Reading an antibody interface on an AlpA family protein, one variant at a time

How does an antibody hold a surface that is greasy and polar at once? The target is an AlpA family phage regulatory protein from Mesorhizobium, and its site mixes aromatic side chains (Tyr39, Tyr43 and Trp66 on helices, Trp32 and Tyr72 in loops) with polar Ser35, Gln36 and Asn44 and charged Asp42 and Arg70. A binder has to cover the rings without leaving the polar groups unsatisfied. Every structure and every binding effect described here is computed, not measured.

The binder is an antibody Fv. H: marks its heavy chain and L: its light chain; residues without a prefix belong to the target. Numbering runs sequentially along each chain, and the CDRs are the antibody's binding loops. Each variant is compared with the working design, the best one so far.

Target sequence: MAKVYGAMTNATISVPRCKYVVEEFALDIMGWTASQLRYAQDYNGFPLPVRGMSVLVLETDDIARWARSRQYQVVRHTIGGT

Starting design: VH: QVQLQQPGAELVKPGASVRLSCKASGYNFNIGYMYWVRQRPGQGLQSIGGINLYNDKKNFNERFKTKATLTVDKSSSIAYLQLNSLTSEDSAVYYCTRNIMLRPFLEIFYWGQGTLVTVSA VL: DIQMTQTTSSLSASLGDRVTISCRASQDIDGFLNWYQQKPDGTVKLLIYYTNNLYSGVSSRFSGSGSGTDYSLTIKNLEQEDIATYFCQQLFTPPPTFGGGTKLEIK

Here is the predicted structure of the unmutated complex.
Amino acid sequence: MAKVYGAMTNATISVPRCKYVVEEFALDIMGWTASQLRYAQDYNGFPLPVRGMSVLVLETDDIARWARSRQYQVVRHTIGGT
Amino acid sequence: QVQLQQPGAELVKPGASVRLSCKASGYNFNIGYMYWVRQRPGQGLQSIGGINLYNDKKNFNERFKTKATLTVDKSSSIAYLQLNSLTSEDSAVYYCTRNIMLRPFLEIFYWGQGTLVTVSA
Amino acid sequence: DIQMTQTTSSLSASLGDRVTISCRASQDIDGFLNWYQQKPDGTVKLLIYYTNNLYSGVSSRFSGSGSGTDYSLTIKNLEQEDIATYFCQQLFTPPPTFGGGTKLEIK
């Protein structure tokens, strides 16, 4: 069976409490491919990289807000905790 | 639920301009992507262009970059397509359409009833 | 702009048949492909989104498949109400673009 990216509908996602994540880490947070991230940004208002930063980063609060508006369950965590 | 409302018809003269409206309701206007499609008699669907309603970024099909202008009035939830320098080749039905992804693999789709534009001397 | 090609513009089939409609993209679109039905009265309905997801309220007689540049819509147990033109659409890169359509007729 083909792997279904983003198949975690009704999923709980865990968003780090830090202010920013690199854009690639958003793929891990959401369980998306790069193409699915771009689709969400192009068509459905998923956060764009913060303007004026030297690297492509997203605000984690924006990710959490977007996901709640799409009826994800959102949990916040501290990176590096066990 | 209430969808996309378009006027039924517009009659215009060659060389003129027309502004087509699309009134949206149901979900937050500022999420998703609004785009316009035309269909000439007996022909397929032609994408004109669209606008990301969150950040106002516009994308046009190359053929329509100079023919079409896209605007929105967010306070009234109305999208506009303006067509310039009309010729008989622009006579078509013009649809507005909207896709909203609530989450992966859960889409909400809206398609307007279309506005028939007739360009006649 | 990504070009979408439906090489079959018209297809004739009998009631109860299984039909397959093909669509090819000018580049890899990573499964961002929708299928639409347009009835003779001009009404457009979404059938399938993201290659193979059935839209809410659409008959399970419709299914989608494909990857990369090549995609298909399959209609099984063809019914009279299926007389329509079928369009594919890519959503990989804005603006979304459509194939030329395949008109399905009952013989």

Problem: Three mutations arrive together: H:Met101Leu in CDR-H3, L:Phe32Ser in CDR-L1 and L:Tyr50Asp in CDR-L2. H:Met101 packs against Tyr39, Ala40 and Asn44, and its backbone hydrogen-bonds to Asn44 and Arg70. L:Phe32 covers Ser35, Gln36 and Tyr39, while L:Tyr50 only grazes Gln36. Can the site accept all three?

Solution: The variant is far inferior by the score, so the working design stays as it is. No reliable placement of the new side chains emerges. Losing two aromatic rings and adding a negative charge probably weakens the predicted fit, but the three effects cannot be separated.

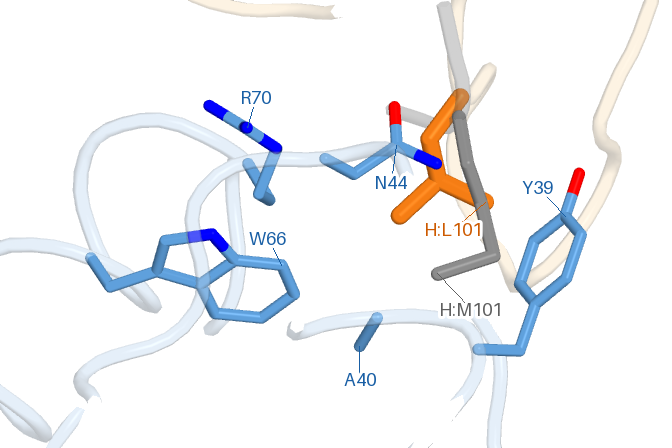
H:Met101Leu, with the variant laid onto the earlier design's pose: old side chain gray, new one orange, and target residues Tyr39, Ala40, Asn44, Trp66 and Arg70 blue. Here and below, any dashes link polar atoms that lie close in one sampled model; the text follows the consensus of the predictions, so the two can differ.

Problem: L:Phe92Thr swaps an aromatic ring in CDR-L3 for a small polar side chain. L:Phe92 makes only light contact with Ser35 and Asp42. Does so marginal a residue matter?

Solution: It seems to. The variant is expected to be a weaker binder, and the mutation is dropped. The model gives no dependable view of L:Thr92, but the loss of aromatic bulk is a plausible reason.

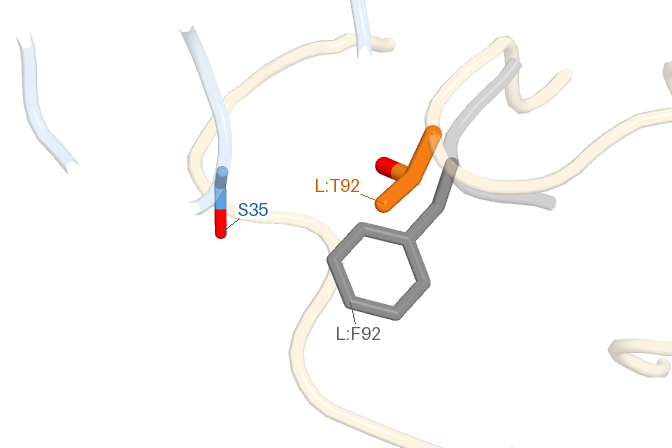
L:Phe92Thr in CDR-L3, shown with target residue Ser35.

Problem: Next door in the same loop, L:Thr93Asp trades a neutral polar residue for an acidic one. L:Thr93 lightly touches Tyr43. Is a negative charge welcome here?

Solution: Computed binding goes down, and L:Thr93 is retained. The new contacts are not resolved with confidence. One possible reason is charge: the neighbouring L:Pro94 lies against Asp42, so a second acid may be poorly placed.

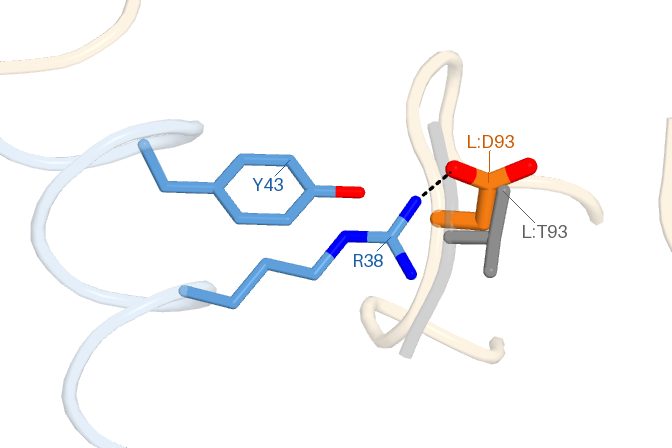
L:Thr93Asp in CDR-L3, shown with target residues Arg38 and Tyr43.

Problem: L:Tyr50Asn tests CDR-L2 by itself, replacing a large aromatic side chain with a small polar one. L:Tyr50 has just a slight contact with Gln36. How much can depend on it?

Solution: A great deal, by prediction: the variant is expected to be a much weaker binder and is set aside. The position of L:Asn50 is uncertain in the model. Asparagine is polar but lacks the ring and reach of tyrosine, which may be what is missed.

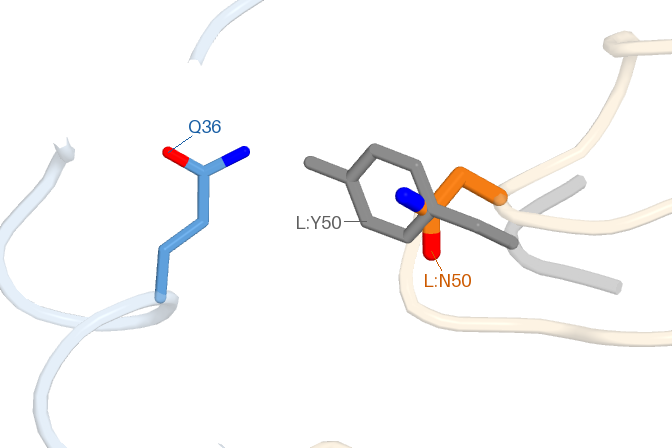
L:Tyr50Asn, with the variant laid onto the earlier design's pose, and target residue Gln36.

Problem: H:Phe105Ser in CDR-H3 is combined with L:Thr93Pro and L:Pro96Val in CDR-L3. H:Phe105 packs against Tyr5, Gly6 and Ala7, L:Thr93 brushes Tyr43, and L:Pro96 packs on Tyr43. What happens when all three change?

Solution: Very little changes in the score; the two designs come out about level, and the working design is kept. Yet the pose moves. H:Ser105 only grazes Tyr5, and neither light-chain replacement holds a steady target contact. H:Ile31 now packs on Asn44 and H:Asn52 on Tyr43, so gains elsewhere may offset the losses.

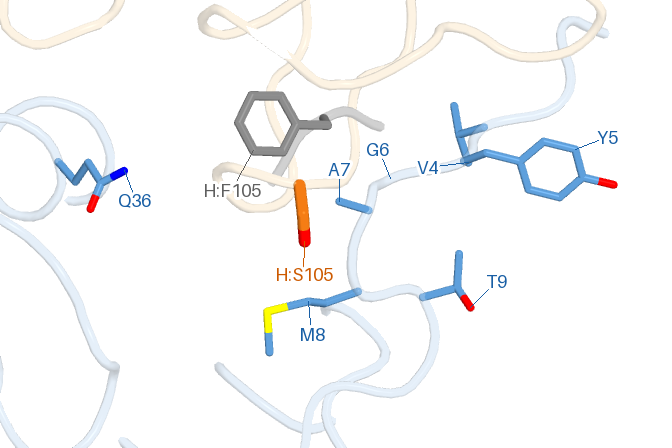
H:Phe105Ser in CDR-H3, shown with target residues Val4, Tyr5, Gly6, Ala7, Met8, Thr9 and Gln36.

Problem: Another trio: H:Tyr54Asp in CDR-H2, H:Ile108Leu in CDR-H3 and L:Phe32His in CDR-L1. H:Tyr54 packs on Gly45, H:Ile108 has no steady target contact, and L:Phe32 covers Ser35, Gln36 and Tyr39. Do an acid and a polar ring suit these places?

Solution: The variant is superior by the score and becomes the working design. H:Asp54 forms a salt bridge with Arg70 and packs on Asn44 and Gly45. L:His32 hydrogen-bonds to Ser35 while still packing on Ser35 and Tyr39. Matching charge and polarity probably helps, though the credit stays shared among the three mutations.

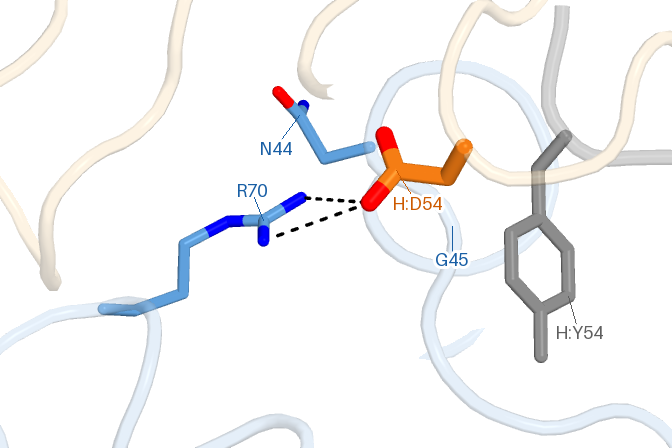
H:Tyr54Asp in CDR-H2, shown with target residues Asn44, Gly45 and Arg70.

Problem: L:Pro96His puts a polar ring where a compact nonpolar residue packs on Tyr43, at the end of CDR-L3. Would a second histidine serve the light chain as well?

Solution: Computed binding goes down sharply, and L:Pro96 remains. L:His96 still packs on Tyr43, but L:Leu91 loses its backbone hydrogen bond to Tyr43 and L:Pro94 its packing on Asp42. The larger, more polar side chain may disturb the loop around it.

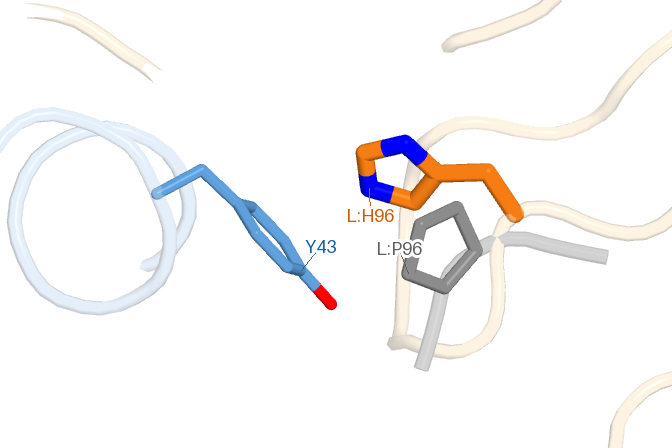
L:Pro96His in CDR-L3, shown with target residue Tyr43.

Problem: L:Pro96Val now visits the same position with a small, nonpolar side chain. L:Pro96 still packs on Tyr43. Can valine take over?

Solution: Yes, according to the model: the variant is superior by the score and is carried forward. L:Val96 keeps the packing on Tyr43, and H:Arg103 gains contact with Ala11. The L:Leu91 backbone hydrogen bond disappears here too, so that loss alone cannot explain the histidine result. Compact, nonpolar character seems the better guide.

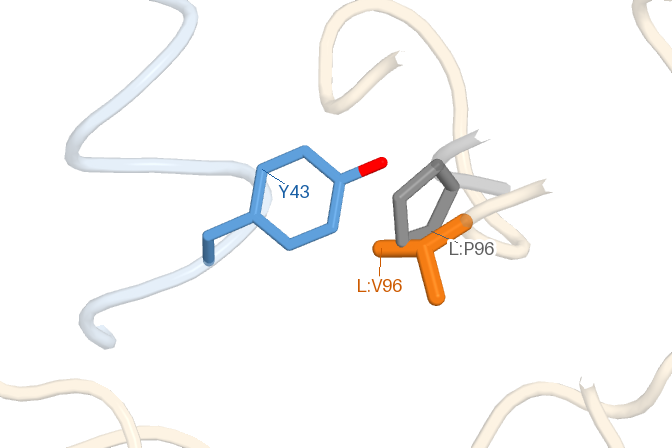
L:Pro96Val in CDR-L3, shown with target residue Tyr43.

Problem: H:Asn52Tyr enlarges a CDR-H2 residue. The side chain of H:Asn52 hydrogen-bonds to the backbone of Tyr43 and packs on Asn44. Does a ring gain more than it gives up?

Solution: The variant is expected to be a much weaker binder, so H:Asn52 stays. H:Tyr52 hydrogen-bonds to the backbone of Asp42 instead and packs on Asp42 and Tyr43. By contact alone this looks respectable, so the contacts do not explain the drop; the extra bulk may be costly.

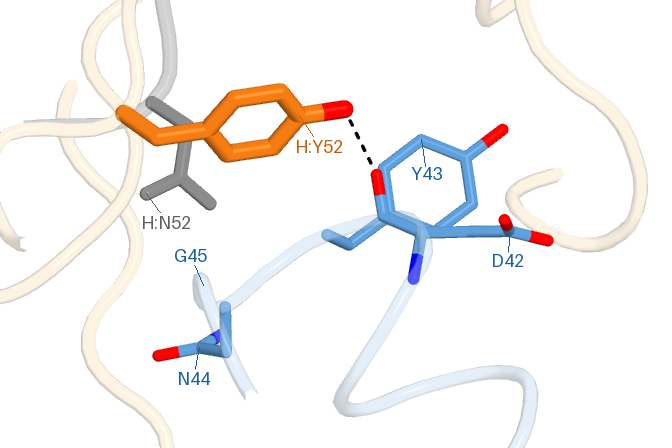
H:Asn52Tyr in CDR-H2, shown with target residues Asp42, Tyr43, Asn44 and Gly45.

Problem: H:Leu106Val shortens a greasy CDR-H3 side chain that packs on Tyr5 and Met8. Does the lost length matter?

Solution: Hardly, by the score: the variant is on a par with the working design, which is left unchanged. H:Val106 keeps Met8 but gives up Tyr5. Its nonpolar character survives, which may be enough.

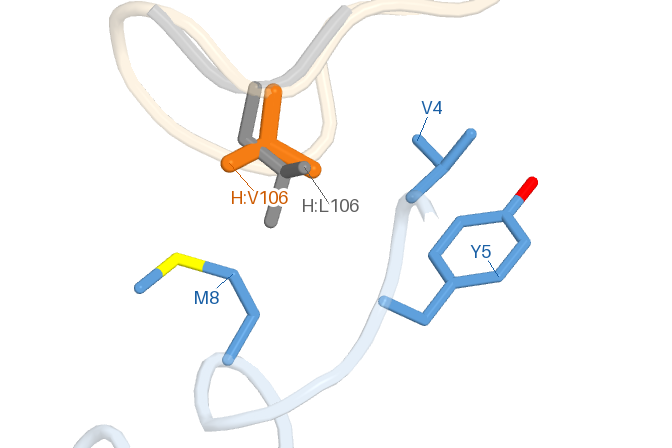
H:Leu106Val in CDR-H3, shown with target residues Val4, Tyr5 and Met8.

Problem: H:Glu107Gly removes a whole side chain from CDR-H3. H:Glu107 hydrogen-bonds to Tyr39 and packs on it. Can the backbone alone do the job?

Solution: Computed binding falls heavily, and the mutation is rejected. H:Gly107 does make a backbone hydrogen bond to Tyr39, but the pose shifts, and H:Asn52 loses its contacts with Tyr43 and Asn44. Glycine offers no side chain to hold Tyr39, a likely part of the cost.

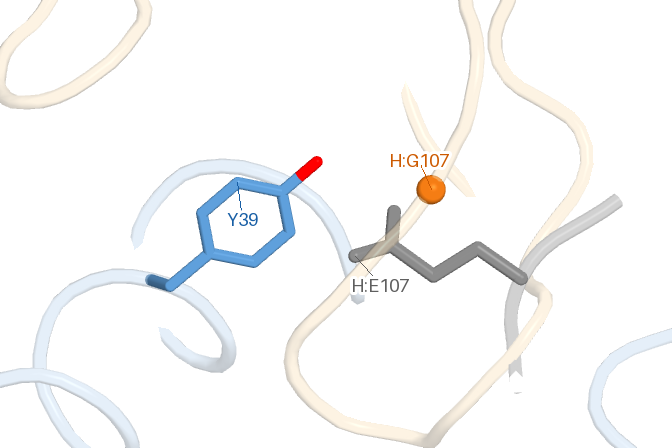
H:Glu107Gly in CDR-H3, shown with target residue Tyr39.

Problem: H:Tyr33Pro in CDR-H1 and L:Leu91Ile in CDR-L3 come as a pair. Both original residues pack on Tyr43. Will other nonpolar shapes cover it equally well?

Solution: The pair is far inferior by the score and goes no further. H:Pro33 still packs on Tyr43, but L:Ile91 packs on Tyr39 instead, and H:Arg103 loses contacts with Met8 and Ala11. Weaker coverage of Tyr43 may contribute; which mutation does the harm is unknown.

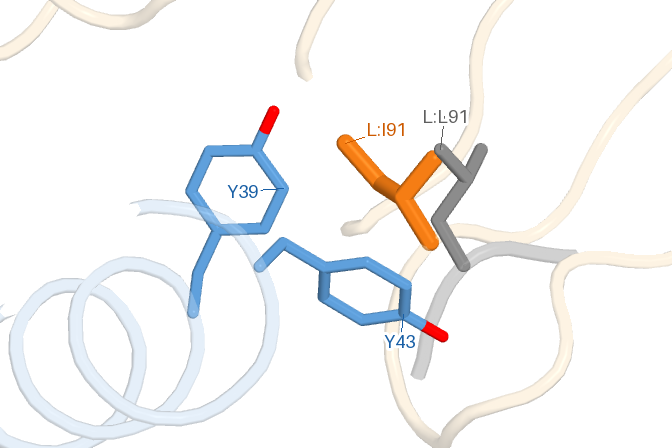
L:Leu91Ile in CDR-L3, shown with target residues Tyr39 and Tyr43.

Problem: H:Arg103Lys in CDR-H3 is paired with L:Phe92Pro in CDR-L3. The side chain of H:Arg103 hydrogen-bonds to the backbone of Met8, Thr9 and Arg70 and packs on Met8, Ala11 and Tyr72. L:Phe92 lightly touches Arg38, Asp42 and Tyr43. Is keeping the positive charge sufficient?

Solution: Apparently not in this pairing, which is expected to be a much weaker binder; the working design stands. H:Lys103 retains only the hydrogen bond to Thr9, while L:Pro92 still makes light contacts. Arginine can form more hydrogen bonds than lysine, a probable factor, but the loss of the L:Phe92 ring may matter too.

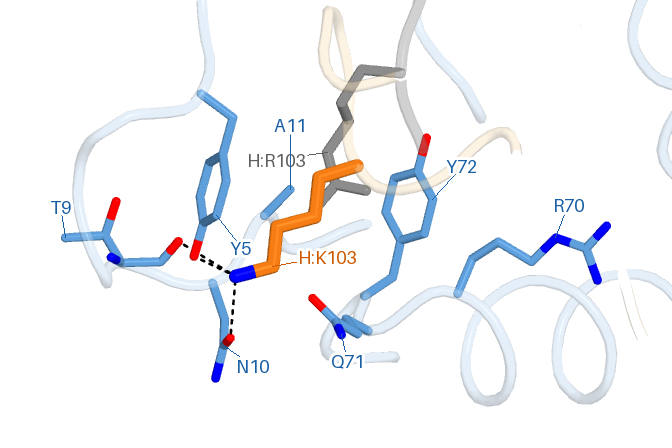
H:Arg103Lys in CDR-H3, shown with target residues Tyr5, Thr9, Asn10, Ala11, Arg70, Gln71 and Tyr72.

Problem: H:Leu102Phe replaces an aliphatic CDR-H3 side chain with an aromatic one. H:Leu102 packs on Arg70. Is there room for a ring?

Solution: There seems to be: computed binding goes up, and the mutation joins the working design. H:Phe102 still packs on Arg70, and its backbone now hydrogen-bonds to Tyr72. A broad ring against arginine is a favourable pairing that may help.

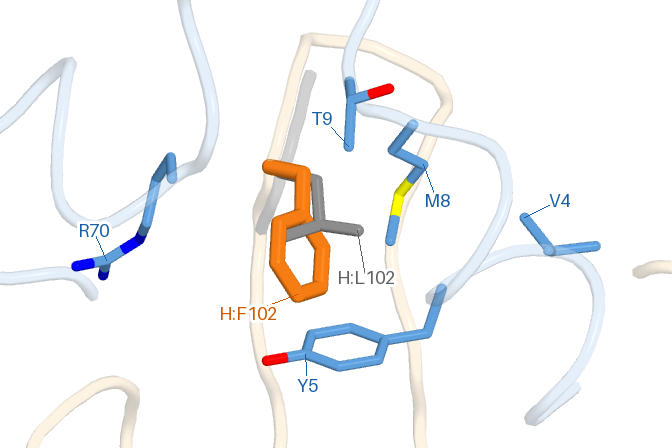
H:Leu102Phe in CDR-H3, shown with target residues Val4, Tyr5, Met8, Thr9 and Arg70.

Problem: H:Tyr27Leu in CDR-H1 is joined by H:Phe105Asn in CDR-H3. H:Tyr27 barely reaches Tyr5, and H:Phe105, in the present pose, only skims Gln36. What do two peripheral rings contribute?

Solution: The variant is superior by the score, and both mutations are adopted. Neither new residue holds a steady target contact, though L:Asp30 now packs on Ser35. The contacts do not really account for the gain, and it cannot be divided between the two.

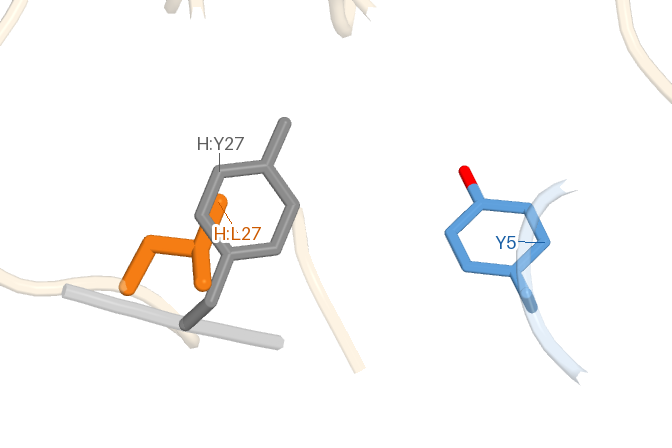
H:Tyr27Leu in CDR-H1, shown with target residue Tyr5.

This last working design is the best of the series, and it is predicted to be a far stronger binder than the starting design. It carries H:Tyr27Leu, H:Tyr54Asp, H:Leu102Phe, H:Phe105Asn, H:Ile108Leu, L:Phe32His and L:Pro96Val.

Final design: VH: QVQLQQPGAELVKPGASVRLSCKASGLNFNIGYMYWVRQRPGQGLQSIGGINLDNDKKNFNERFKTKATLTVDKSSSIAYLQLNSLTSEDSAVYYCTRNIMFRPNLELFYWGQGTLVTVSA VL: DIQMTQTTSSLSASLGDRVTISCRASQDIDGHLNWYQQKPDGTVKLLIYYTNNLYSGVSSRFSGSGSGTDYSLTIKNLEQEDIATYFCQQLFTPPVTFGGGTKLEIK

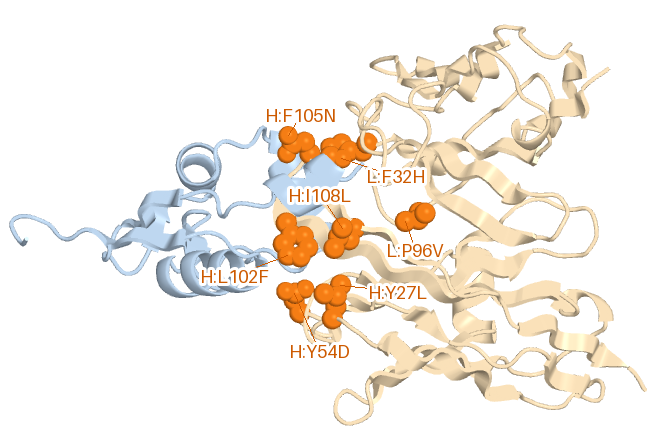
The whole final complex, target pale blue and binder pale orange, with the side chains that differ from the start as orange spheres.

What does this target want from a binder? Around Tyr39 and Tyr43, the predictions favor a compact nonpolar residue at L:96, where valine does well and histidine does badly, and a glutamate at H:107. They also favor aromatic rings at L:50 and L:92, even though these touch the target lightly. H:Met101, H:Tyr33 and L:Leu91 look worth keeping, but they were changed only in company.

Near Arg70, the predictions favor an aromatic residue at H:102 and, less certainly, an acid at H:54. Arginine at H:103 appears to suit the exposed backbone of the neighbouring loops, again with shared evidence. At H:52, a small polar asparagine is preferred to tyrosine. Histidine at L:32 can answer Ser35, though it too arrived in a group.

H:106 tolerates either leucine or valine, and the rings at H:27 and H:105 seem dispensable. What the predictions advise against is an acid at L:93, a bulky ring at H:52, and trimming a light-chain ring merely because its contacts look slight.